Substitutions in a nanobody against HspQ

A tryptophan on a helix of the bacterial heat shock protein HspQ stood out in this binding site, with several side chains of the starting nanobody gathered around it. Elsewhere the site offered a strand edge, acidic residues and hydrophobic patches. None of these binders was made or tested, so all structures and binding outcomes are computed predictions.

HspQ target: MDRSHNTKTIPASTDPAAPPQGVSGAAPLIAHARFRIGDTVRHRMFGFRGVVFDIDPVFANSEDWYEAIPAASRPARDQPFYHLFADNGESSYVAYVSQQNLVVDESGDPIDHPAIDALFEQQEDGSYELDPSRWH

Starting binder: QVKLQESGGGLVQPGESLTLSCAVSVRRLRHWQMGWYRQAPGKQREMVASIDFGINQPYLDSVKGRFTVSRDNTKNTVKLQMNSLKPEDTAIYYCNADQRIDGYDFPYWGQGTQVTVSS

Each design added substitutions to the baseline, meaning the best binder so far, and was compared with it.

Design 1. The model indicated that R27S+R30G+Y104R+Y108Q greatly weakened the interface. In the binder's CDR1 loop, S27 lost the salt bridge to target D56, and G30 left target W135. In CDR3, R104 kept target P70 but lost F46 and I69, while Q108 lost target D64 and W65. Removing charge pairing and aromatic packing together probably explained the drop, though no single substitution could be blamed.

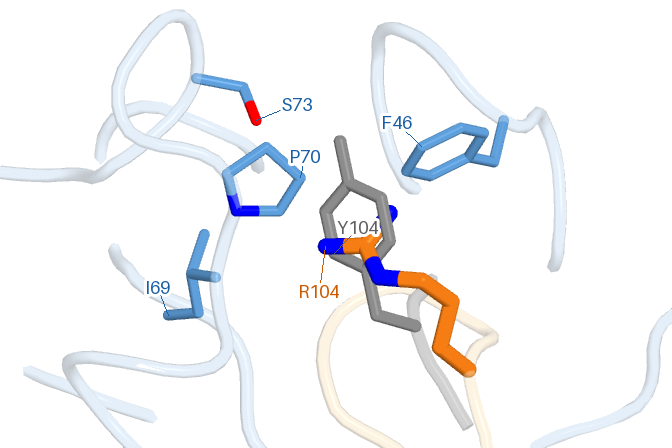
Y104R is shown with the old side chain gray, the new one orange, and target F46, I69, P70 and S73 blue. In every panel, a dashed line is a polar contact in that particular model; the text follows the consensus of the predictions, so the two can differ.

Design 2. When the binder took on F53L+Y108I, the predicted result was a loss of binding. Binder F53, in CDR2, had rested against target F85, A115, L119 and W135, but the smaller leucine reached only F85 and W135. Binder I108 still touched target W65 but had no hydroxyl to bond with target D64.

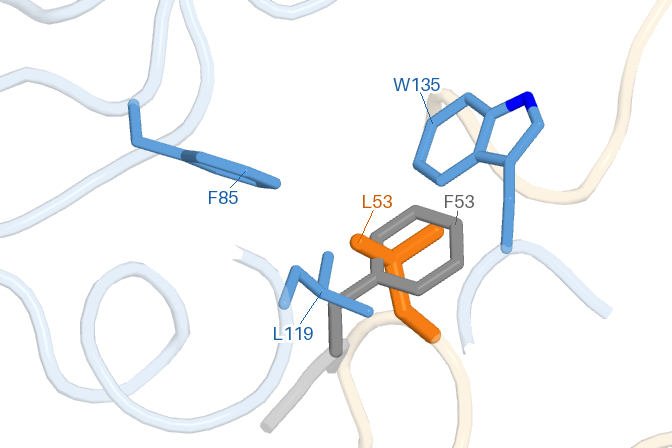
F53L is shown near target F85, L119 and W135, with the old binder laid onto the new pose.

Design 3. After F53I+Y108I, the binder was predicted to hold the target more loosely than the baseline did. Binder I53 retained only target F85, and I108 again lacked the bond to target D64. Aliphatic side chains seemed poor replacements for these rings, although the shared Y108I obscured the cost at position 53. The starting binder remained the baseline.

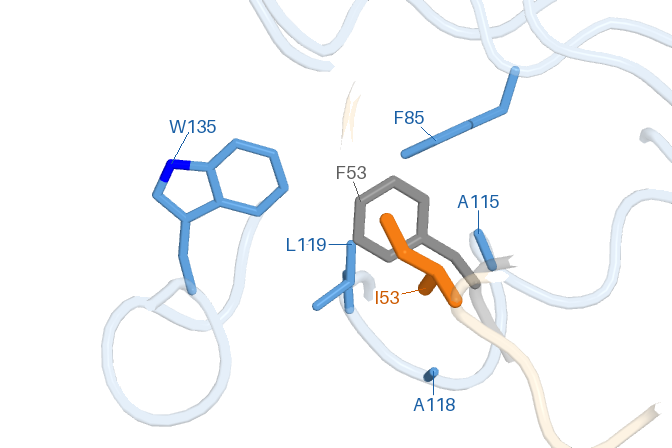
F53I is shown with target F85, A115, A118, L119 and W135.

Design 4. With I101W+D102E made, the binder was expected to bind better, and it became the baseline. In CDR3, W101 kept the isoleucine's contacts with target F59, W65, I69 and Y96, added Y66, P75 and F81, and hydrogen-bonded to the backbone of W65 and Y66. Binder E102 preserved the bonds to target H43 and N101 and the backbone pairing with Y96. One carbon longer than aspartate, it also bonded to target S98 and lay against V97. Either the larger ring or the longer reach could have supplied the gain.

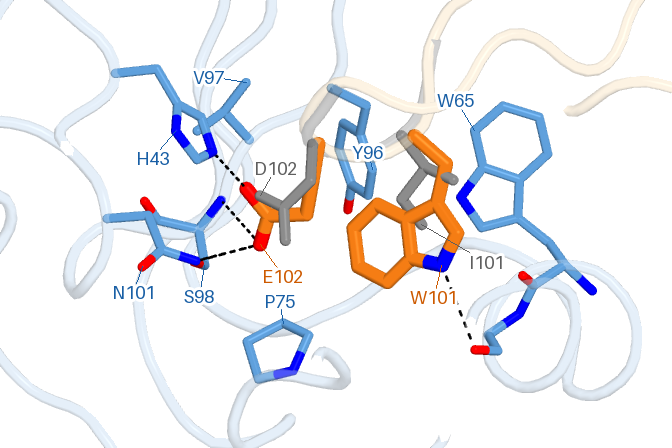
I101W+D102E is shown with target H43, W65, Y66, P75, Y96, V97, S98 and N101.

Design 5. The thing to know about R30F+I55Y+F106E+Y108E was that it left the predicted interaction about the same. Binder F30 traded target W135 and H136 for target F53 and D54, while Y55 kept target A118 but lost L119. Binder E106 touched target W65 and A68 instead of A68 and I69, and E108 only grazed W65. These positions appeared tolerant, unless gains and losses cancelled. The baseline stood.

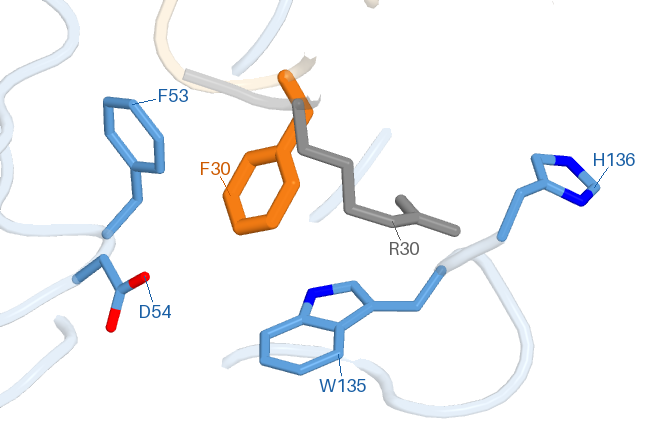
R30F is shown with target F53, D54, W135 and H136.

Design 6. With R30A+Q33L+R100T+W101I, the binder looked likely, in the model, to bind far less avidly. The pose shifted, I101 retained only target W65, I69 and Y96, and neither A30 nor L33 made steady contact. Binder T100 preserved the backbone pairing with target V94 and Y96, which does not require an arginine side chain. Binder E102 lost its bond to target H43, so the disturbance extended beyond the substituted positions.

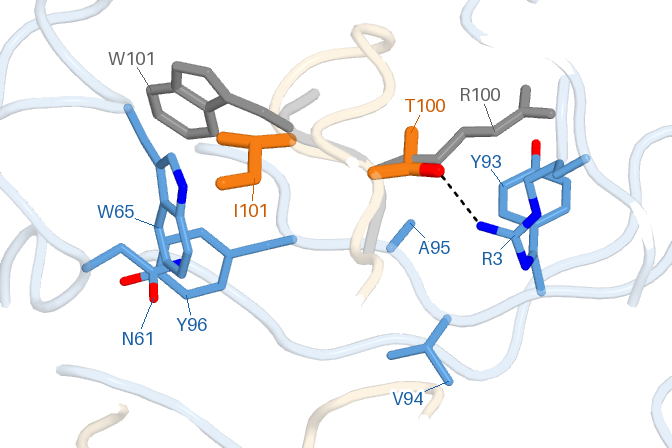
R100T+W101I is shown with target residues including W65, Y93, V94, A95 and Y96.

Design 7. The model indicated that H31Y+Q99K left the interface about as strong as before. Binder Y31 occupied the histidine's place against target F53, D54 and H83, keeping the hydrogen bond to D54 but not that to H83. Binder K99 retained target V94 while losing W65 and Y96. One polar ring apparently stood in for another at position 31, but the baseline did not change.

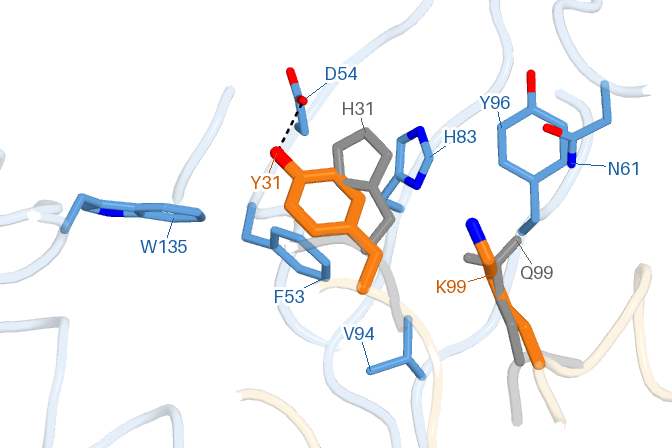
H31Y+Q99K is shown with target F53, D54, N61, H83, V94, Y96 and W135.

Design 8. When the binder took on W101I+E102N, the computed result was a large loss of binding. The binder shifted, with I101 touching only target W65 and Y96. Neutral N102 lost the glutamate's bonds to target H43, S98 and N101, along with the backbone pairing to Y96. This suggested that an acidic side chain helped anchor CDR3 along the target strand.

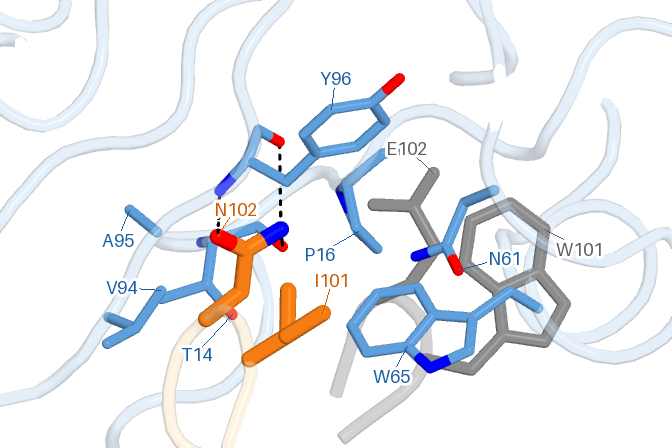
W101I+E102N is shown near target W65, V94, A95 and Y96, with the old binder laid onto the new pose.

Design 9. After R30Y+Q99D+R100Y+Y104S, the predicted hold on the target was far looser than the baseline's. No reliable pose emerged, so new contacts could not explain the result. In the baseline, binder Q99 and R100 had lain along the target strand, and Y104 had covered target F46, I69, P70 and S73, a surface serine would struggle to span.

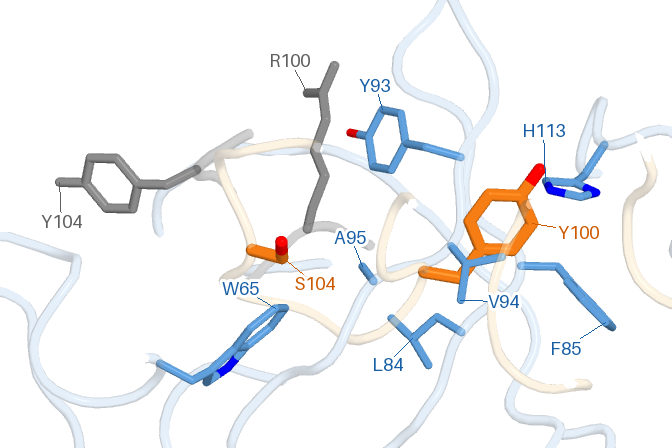
R100Y+Y104S is shown near target W65, F85, Y93, V94 and A95, with the variant laid onto the earlier design's pose.

Design 10. With F53Y+E102Y+G103D+Y108L made, the binder was expected to bind much worse. Binder Y102 leaned on target H43 and F46 but reproduced none of the glutamate's hydrogen bonds, a plausible cause of the decline. Binder D103 only brushed target F46, and L108 lost target W65. Binder Y53 changed less, retaining target F85, L119 and W135.

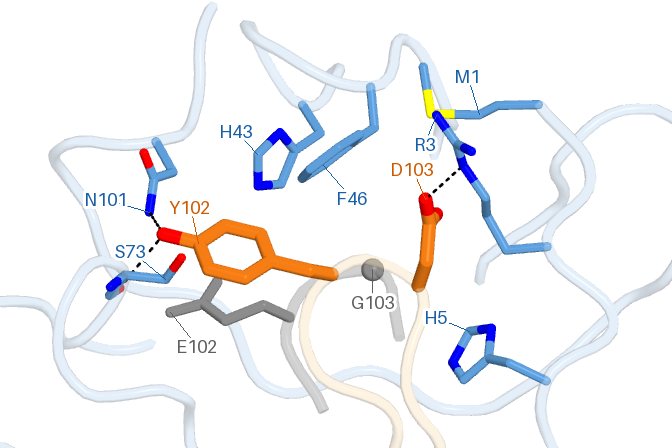
E102Y+G103D is shown with target residues including H43, F46, S73 and N101.

Design 11. The main point about W101L+E102K+Y104N+Y108F was that it sharply weakened the predicted interaction. The binder could not be placed with confidence, leaving the cause uncertain. Lysine reversed the charge that had faced target H43, S98 and N101, while L101 and N104 removed rings that had both touched target I69.

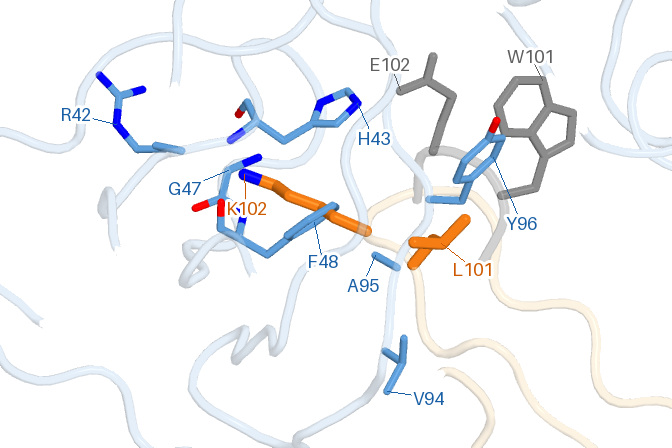
W101L+E102K is shown near target H43, F48, V94, A95 and Y96, with the variant laid onto the earlier design's pose.

Design 12. With R30S+H31Y+G54L+Y104F, the modelled binder looked likely to bind more avidly, and all four substitutions entered the baseline. Binder G54 had made no steady contact, whereas leucine settled against target P114, A115, A118 and L119. Covering this hydrophobic helix face was the likeliest source of the gain, though it was not isolated. Binder Y31 and F104 preserved their predecessors' packing without the hydrogen bonds to target H83 and S73, respectively, and S30 gave up target W135 and H136.

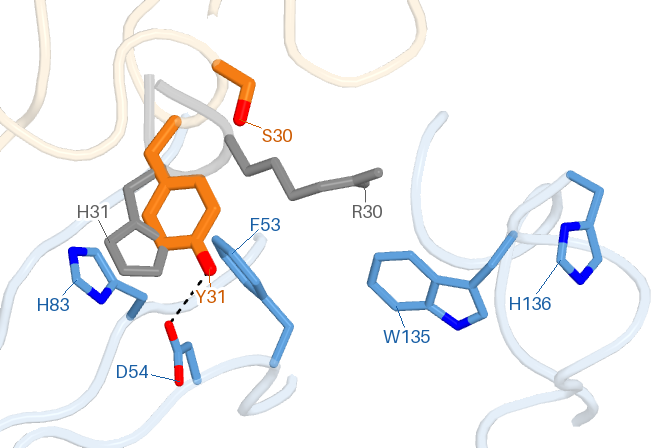
R30S+H31Y is shown with target F53, D54, H83, W135 and H136.

Design 13. According to the model, Q99W+E102M severely weakened the interface. There was no trustworthy pose from which to read contacts. Methionine could not be expected to replace the glutamate's hydrogen bonds, and tryptophan may have crowded the space binder Q99 had occupied beside target W65 and V94.

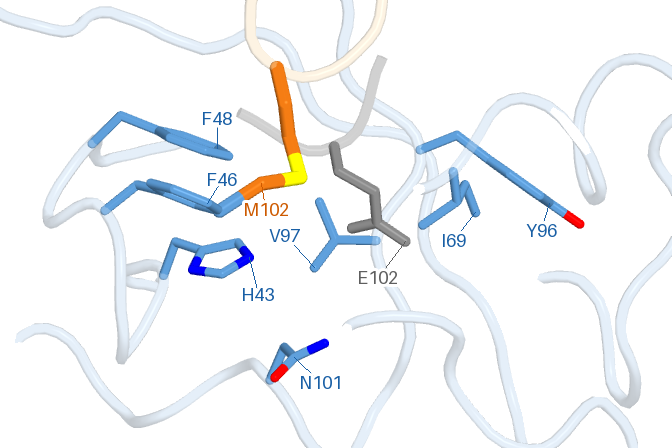
E102M is shown with target H43, F46, F48, I69, Y96, V97 and N101.

Design 14. When the binder took on R27S+W101F, the predicted result was weaker binding. Binder S27 lost the salt bridge to target D56, the packing against A60 and the hydrogen bond to N61. Binder F101 touched the same residues as tryptophan but, lacking a ring NH, made no bonds to the target backbone. Lost polar contacts at either position could have been responsible.

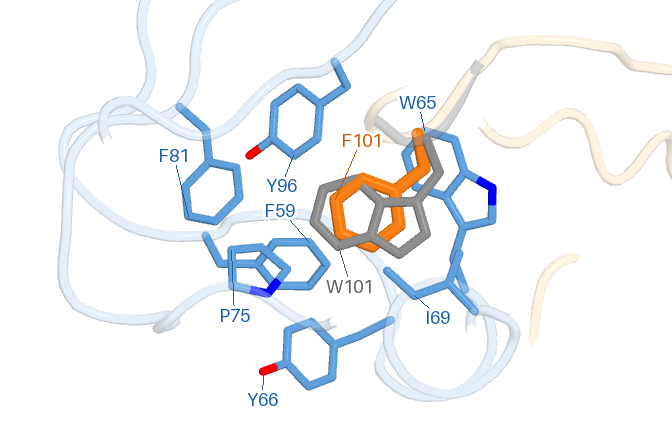
W101F is shown with target F59, W65, Y66, I69, P75, F81 and Y96.

Design 15. After F53W+W101I, the binder was predicted to hold the target more tightly than the baseline did, and both substitutions were kept. Binder W53 stayed on target F85 and exchanged L119 and W135 for Y93, V94 and H113. Binder I101 touched only target F59, W65 and I69, so the new CDR2 packing plausibly outweighed any cost there. Tryptophan at 101 was thus dispensable in this setting, suggesting that the accompanying substitutions mattered in designs 6 and 8.

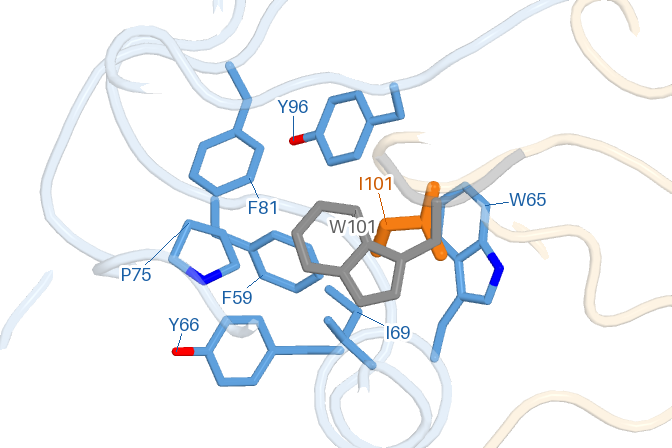
W101I is shown with target F59, W65, Y66, I69, P75, F81 and Y96.

Design 15 was the best overall, with a confidently modelled interface and far better predicted binding than the starting binder. It carried R30S+H31Y+F53W+G54L+D102E+Y104F, with position 101 back at its original isoleucine.

Final binder: QVKLQESGGGLVQPGESLTLSCAVSVRRLSYWQMGWYRQAPGKQREMVASIDWLINQPYLDSVKGRFTVSRDNTKNTVKLQMNSLKPEDTAIYYCNADQRIEGFDFPYWGQGTQVTVSS

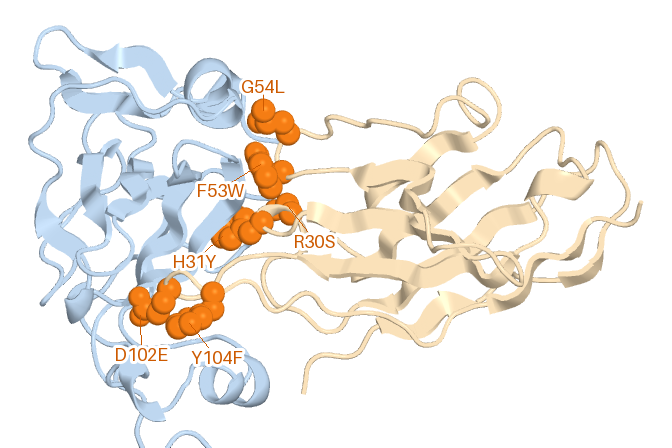
The whole final complex is shown with the target pale blue, the binder pale orange, and side chains that differ from the start as orange spheres.

Against HspQ, the predictions favored a CDR3 whose backbone, at positions 100 and 102, paired with target V94 and Y96, and whose glutamate at 102 reached target H43, S98 and N101. Around this anchor they favored isoleucine or tryptophan at binder 101 against target W65 and I69, and phenylalanine or tyrosine at 104 against target F46 and P70. The preferred CDR2 placed W53 by target F85 and L54 on the hydrophobic helix face. The preferred CDR1 kept R27 and R28 opposite target D56 and D54, with histidine or tyrosine at 31, while position 30 appeared tolerant.

The predictions disfavored designs that removed the acid at binder 102, the arginine at 27, or the aromatic ring at 53 or 104. Because substitutions always came in groups, each of these preferences remained an inference from combinations.